Biochemist: The target is a bacterial protein containing a polymerase nucleotidyl transferase domain.

Target sequence: MPMNLQKNIREFVELLLSRKVEFLLVGGYALAFHGAARFTEDIDFLVLVSPENAAKLADLIEDFGFGELGLSKEDFLDPDQVIQLGRAPHRIDLLTGISGVGWDEAWASRIEVEFDGFLIPVIGKAALEANKQATGRPQDLADLARLRKQP

Starting minibinder: QEFVNFAMKPKKPKTVEEYKEPYRKAYELAKKMKKKYKKKLKKEKDPEKRKEIEEDIKWLEDKMKEAEEKINANLTAAEFASIVKENYDF

This is the structural model for those sequences.
Amino acid sequence: MPMNLQKNIREFVELLLSRKVEFLLVGGYALAFHGAARFTEDIDFLVLVSPENAAKLADLIEDFGFGELGLSKEDFLDPDQVIQLGRAPHRIDLLTGISGVGWDEAWASRIEVEFDGFLIPVIGKAALEANKQATGRPQDLADLARLRKQP
Amino acid sequence: QEFVNFAMKPKKPKTVEEYKEPYRKAYELAKKMKKKYKKKLKKEKDPEKRKEIEEDIKWLEDKMKEAEEKINANLTAAEFASIVKENYDF
Repeated sequence: MPMNLQKNIREFVELLLSRKVEFLLVGGYALAFHGAARFTEDIDFLVLVSPENAAKLADLIEDFGFGELGLSKEDFLDPDQVIQLGRAPHRIDLLTGISGVGWDEAWASRIEVEFDGFLIPVIGKAALEANKQATGRPQDLADLARLRKQP
Repeated sequence: QEFVNFAMKPKKPKTVEEYKEPYRKAYELAKKMKKKYKKKLKKEKDPEKRKEIEEDIKWLEDKMKEAEEKINANLTAAEFASIVKENYDF
């Protein structure tokens, strides 16, 4: 697991936190915080679908310098949307939903992780396991097996 | 290296045309951003920054090529179903 966030990802996380966007770190970075790390080329954030959160995200994306990319708050009101920003290995994925667990359950069971000078909300272990079980691809099941070995 | 200014909005498609549409938008966006990065390159004098801009232009060109391949693909129903099953579940 990297000791620090890449500069541009760090700036994005700073904006998420300072603008009080409701989000959860999920995916490969979340696996790492639960002791089940593996190689990943992006950072994944689950975001709350609400008019207030969508407005914050649209403003954040514009201020981050992505205002010319055709992204709007309507994209964040769609519960089945993925938004991919930039390119690997520094790609940021914003997800309005994940399989196997809803926002309320994932949020209620989240952990708060101190990392790189931030306090980052991260999907809890059980919710991440439910997500990996529901997606069910070979990598997801391998992730699930490693997660289940952790305390 | 600096964060390339590019985005995609993939969505679980119900049809082949819905599958292809994000790639059509990605192609046009990459083309637009390539033009902007070429203008930026003309003004940049620092050799390291010029190299970074050139790498971003190449990446945008490769993205355009990838998008064209997806747009022009002749997918069978079985191939489409497999793609949806394998690539749009998070």

Structural biologist: All the structures and binding changes here are computed predictions, not measurements.

Biochemist: The first step makes binder changes F3->V and F90->H. F3 lies against target N8, F64, F66, L85, G86, H90 and I92, and F90 against target V82 and L95. What happens?

Structural biologist: The modelled interface improves, so both are kept. V3 reaches only target N8 and F66, while binder H90 preserves the old packing and a backbone hydrogen bond to target N131. These contacts don't explain the gain, and neither change can be credited alone.

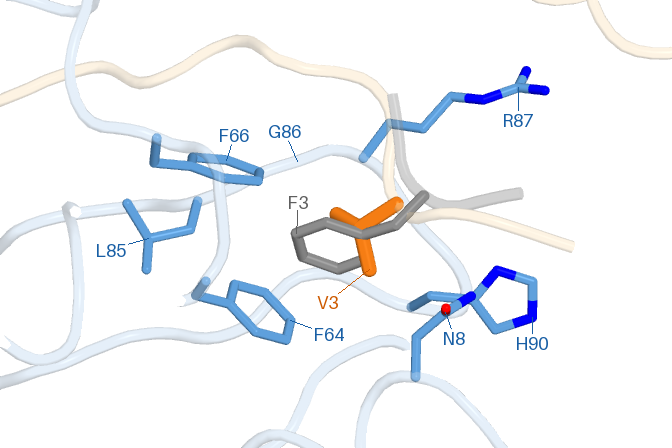
Binder F3->V, with the old side chain gray, the new one orange, and target residues including N8, F64 and F66 blue. Only one of the repeated predictions is pictured each time, with dashes for its possible hydrogen bonds; some don't hold up in repeat predictions, and the text doesn't count them.

Biochemist: Binder loop residue N5 hydrogen-bonds to the target's G65 backbone and touches its F66 and L69. What about N5->P?

Structural biologist: It is predicted to bind much worse and is dropped. Proline hardly reaches those residues, and binder K9 loses hydrogen bonds to target G70 and Q81. The ring has no hydrogen-bond donor and may distort the loop.

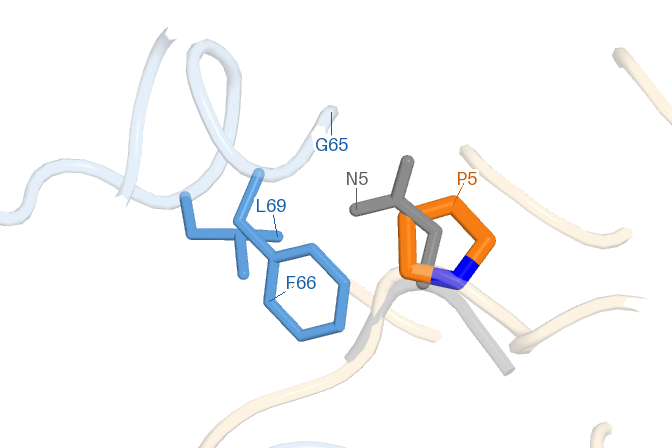
Binder N5->P beside target G65, F66 and L69.

Biochemist: And V3->H, where the binder's valine touches target N8 and F66?

Structural biologist: The modelled interface deteriorates sharply, so valine stays. Histidine hydrogen-bonds to target N8 and meets F64 and F66, but its polar ring probably suits this greasy patch poorly.

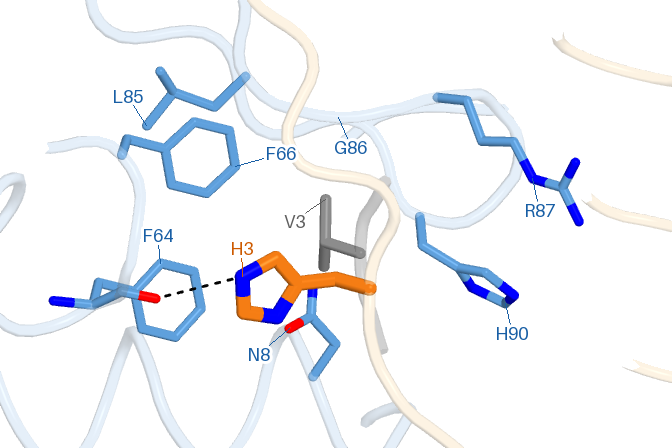
Binder V3->H near target N8, F64 and F66.

Biochemist: What does V3->M do at that same spot?

Structural biologist: It is predicted to be strongly beneficial, giving the best design so far. Methionine contacts target N8, F64, F66, L85, G86 and I92, and its backbone hydrogen-bonds to N8. A flexible, nonpolar chain likely fills space that valine cannot reach.

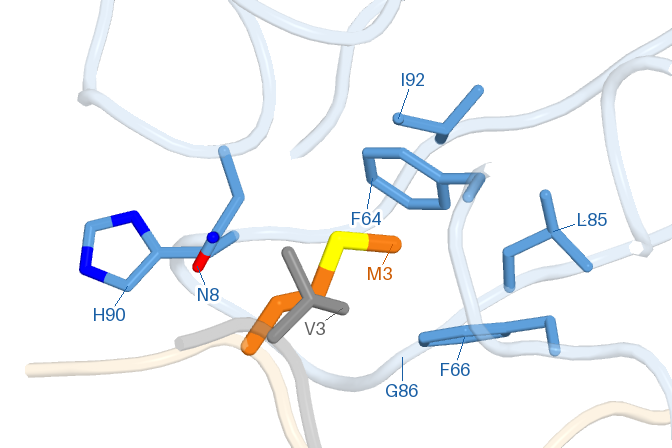
Binder V3->M among target F64, F66, L85 and I92.

Biochemist: Next come Q1->G and D89->Q. These binder residues make backbone hydrogen bonds to target Q6 and R137, respectively.

Structural biologist: The pair is predicted to be neutral and isn't kept. Glycine only grazes the target, and Q89 rests against R137 without the bond. Binder E86 gains a backbone bond to that arginine, perhaps compensating.

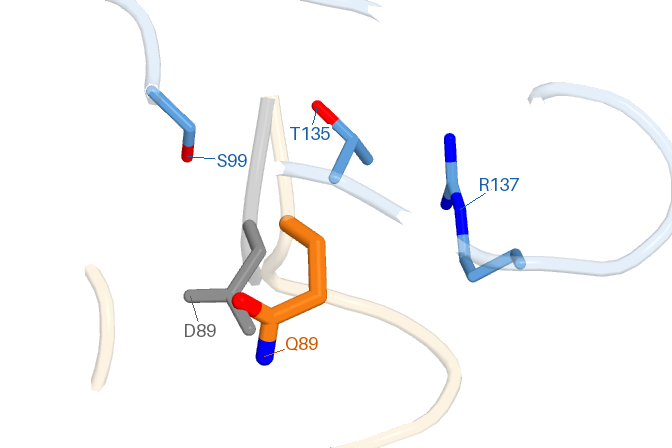
Binder D89->Q with target S99, T135 and R137.

Biochemist: How about binder V4->F with H90->N? The valine touches target G86 and R87; the histidine touches target V82 and L95, with backbone bonds to S99 and N131.

Structural biologist: That design is predicted to bind far worse, and both changes are discarded. F4 loses target G86, N90 loses target V82 and S99, and the binder's Q1 and M3 lose backbone bonds. Either extra bulk at position 4 or reduced packing at 90 could be responsible.

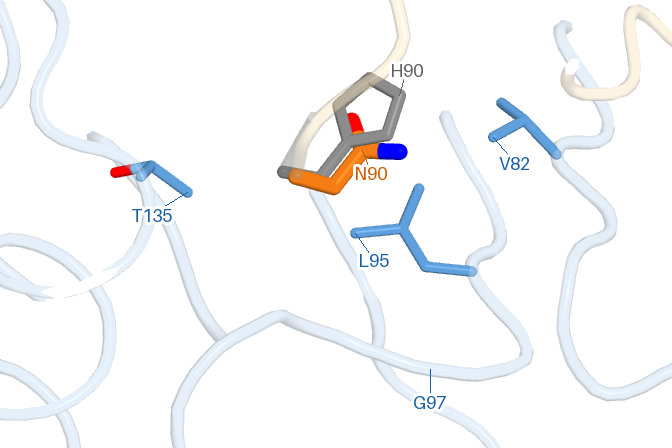
Binder H90->N near target V82 and L95.

Biochemist: Now M3->Q, F6->Y and K9->S. Binder M3 occupies the hydrophobic patch, F6 pairs backbones with target G86, and strand residue K9 contacts target G70 and L71 and forms a salt bridge with D75.

Structural biologist: Together they are predicted to be strongly deleterious, so none survives. Q3 leaves the hydrophobic residues to bond with the backbone of target R87 and H90. Y6 keeps its pairing, while S9 trades the salt bridge for hydrogen bonds to target Q81 and V82. Lost burial and lost charge pairing are both plausible causes.

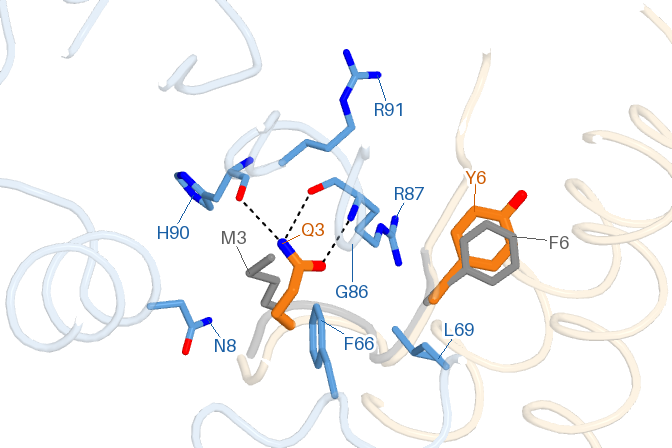
Binder M3->Q and F6->Y around target F66, G86, R87 and H90.

Biochemist: L29, in the binder's first helix, leans on target L69. What follows from L29->N?

Structural biologist: A large deterioration of the modelled interface, so leucine remains. Asparagine makes no consistent target contact. Leucine probably shields target L69 from water and may also support the binder's fold.

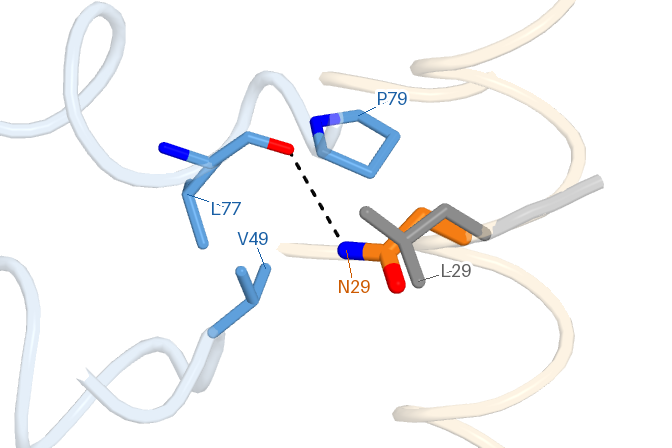
Binder L29->N, with the old binder overlaid on the new pose and target V49, L77 and P79 drawn.

Biochemist: Binder M33, on the same helix, also touches target L69. How does M33->Q fare?

Structural biologist: The modelled interface is essentially unchanged, and methionine stays. Glutamine maintains the contact, suggesting that a polar chain of similar length can serve here.

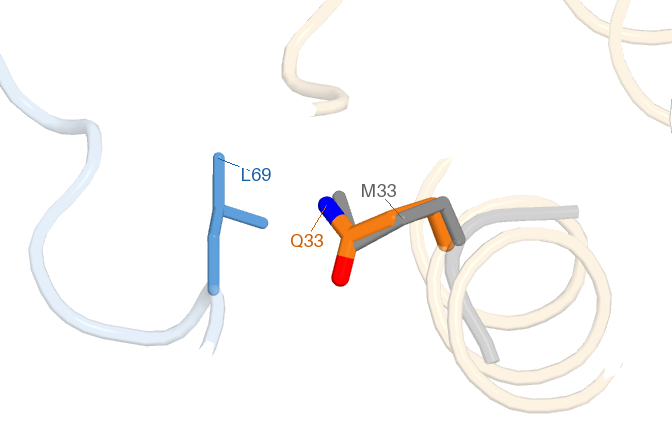
Binder M33->Q beside target L69.

Biochemist: What about binder V4->I, against target G86 and R87?

Structural biologist: It is predicted to bind worse and is set aside. Isoleucine touches the same residues, though binder K32 loses its hydrogen bond to the target's E68 backbone. The local contacts offer no explanation; added bulk might shift the binder.

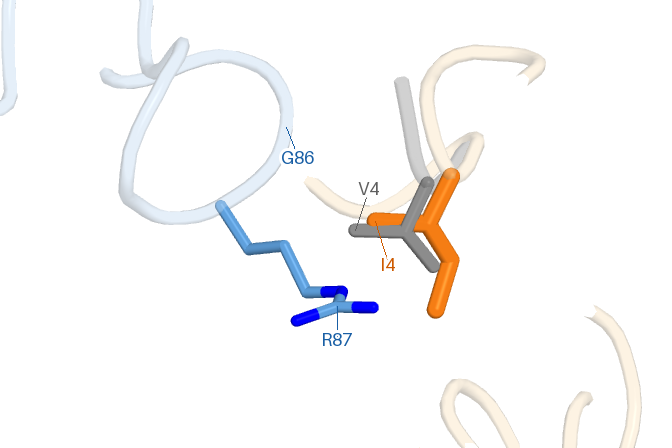
Binder V4->I beside target G86 and R87.

Biochemist: Then P10->K, P22->Q and D89->Q. In the binder, strand residue P10 touches target V82 and Q84, helical P22 has no lasting target contact, and D89's backbone bonds to target R137.

Structural biologist: The modelled interface improves, and all three enter the best design so far. K10 pairs backbones with target V82 and still touches Q84, while binder K11 gains a backbone bond to target Q81. Q22 stays off the interface, and Q89 keeps the old bond. Replacing proline supplies a backbone NH, which plausibly extends the strand pairing, but that change isn't isolated.

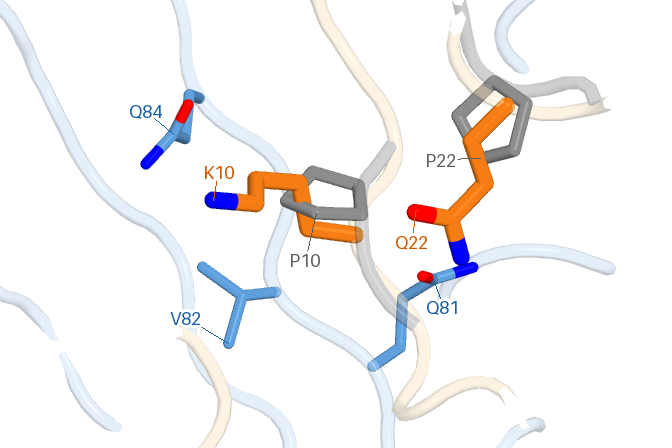
Binder P10->K and P22->Q, with target Q81, V82 and Q84.

Biochemist: What of Q1->H with M3->F? Binder Q1 bonds through its backbone to target Q6, and M3 sits in the hydrophobic patch.

Structural biologist: The combination is predicted to be deleterious and isn't adopted. H1 bonds to target N8 instead. F3 reaches much of the patch but lacks methionine's contact with target L85 and backbone bond to N8. A rigid ring may fit less well, although H1 could contribute.

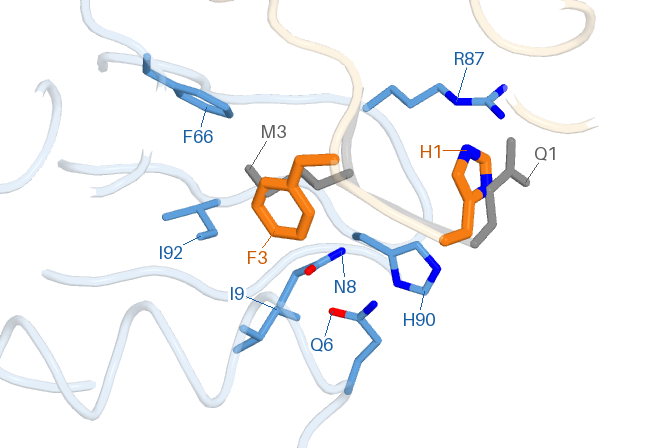
Binder M3->F and Q1->H near target Q6, N8, F66 and I92.

Biochemist: And binder V4->A with N5->H? V4 touches target G86 and R87, while N5 engages target G65, F66 and L69.

Structural biologist: Predicted binding is about the same, so neither is kept. A4 retains only target R87, and H5 only target F66. The lost contacts, including the asparagine's hydrogen bond, appear dispensable here.

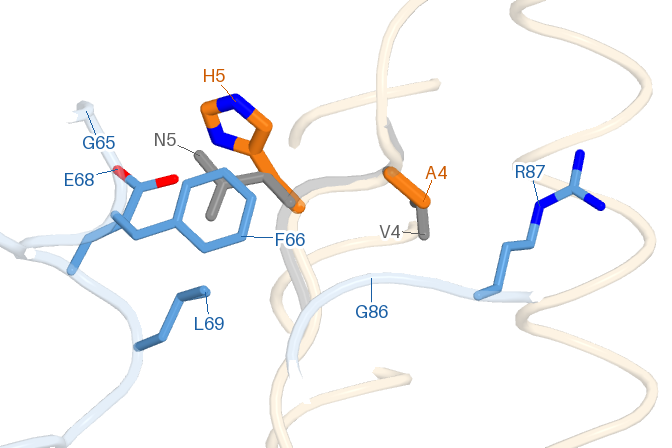
Binder N5->H and V4->A near target G65, F66, G86 and R87.

Biochemist: Consider Q1->N, N5->S and K10->R. These binder residues currently meet target Q6, the G65 loop, and V82 and Q84, respectively.

Structural biologist: They are predicted to be neutral together and aren't carried forward. N1 and R10 preserve the backbone bonds, while S5 touches only target F66. Such bonds need no particular side chain, which may explain the tolerance.

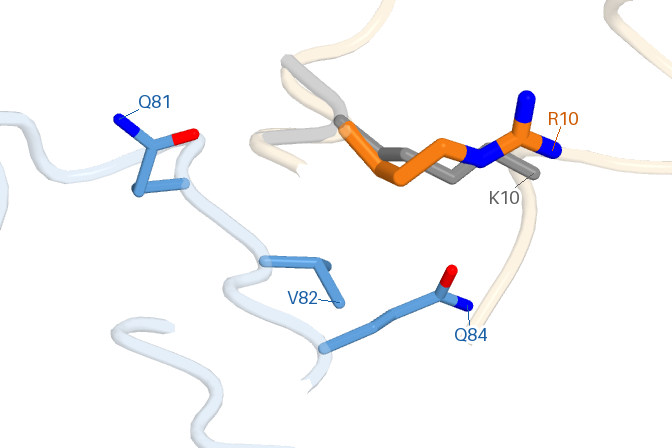
Binder K10->R beside target Q81, V82 and Q84.

Biochemist: Binder H90 rests on target V82 and L95, with backbone bonds to S99 and N131. What does H90->V do?

Structural biologist: The modelled interface holds steady, and histidine stays. Valine loses the bonds to target S99 but keeps the other contacts, so a ring seems unnecessary.

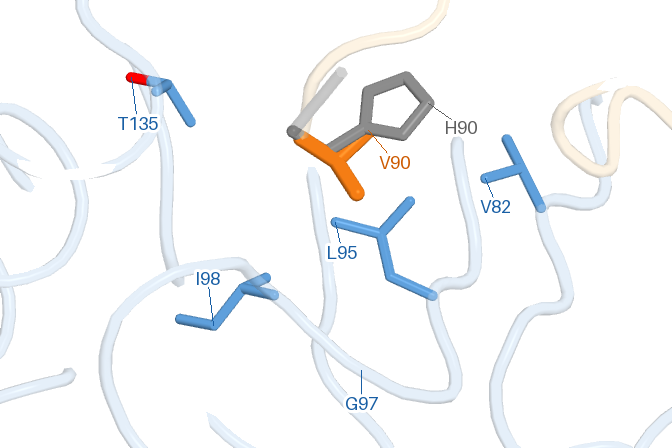
Binder H90->V near target V82, L95 and I98.

Biochemist: W59, in the binder's second helix, lies against target R87. What about W59->D?

Structural biologist: It is predicted to bind worse, so tryptophan is retained. Aspartate touches target A88 and bonds to its backbone instead of pairing with R87, and binder M3 loses target L85 and G86. The broad aromatic face probably supports the arginine and its loop better than a short acid can.

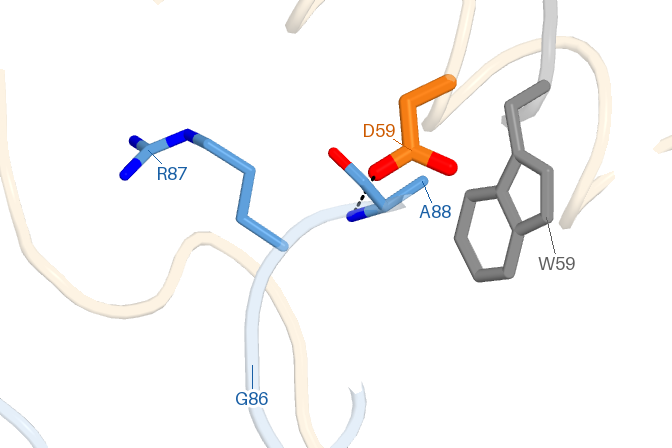
Binder W59->D beside target G86, R87 and A88.

Biochemist: Which design comes out best overall?

Structural biologist: The one carrying F3->M, P10->K, P22->Q, D89->Q and F90->H. It is predicted to bind far better than the start, with a confidently modelled interface.

Its sequence: QEMVNFAMKKKKPKTVEEYKEQYRKAYELAKKMKKKYKKKLKKEKDPEKRKEIEEDIKWLEDKMKEAEEKINANLTAAEFASIVKENYQH

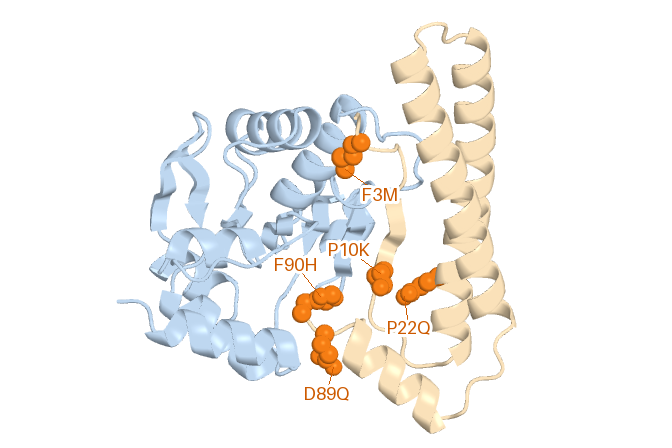
The final complex, with the target pale blue, the binder pale orange, and side chains that differ from the start as orange spheres.

Biochemist: So what does this target want from a binder?

Structural biologist: The predictions favor a flexible hydrophobic anchor at binder position 3, with methionine reaching target F64, F66, L85 and I92. They also favor a small residue at 4, leucine at 29 against target L69, and tryptophan at 59 against target R87. At 90, either histidine or valine covers target V82 and L95.

Binder positions 6, 8 and 10 pair backbones with target G86, Q84 and V82. Binder lysines 9, 11 and 36 form salt bridges with target D75, D78 and E68, though none is tested alone. Positions 1, 33 and 89 look tolerant.

The predictions argue against polar residues at binder position 3, extra bulk at 4, asparagine at 29, aspartate at 59, and proline at 5 and possibly 10.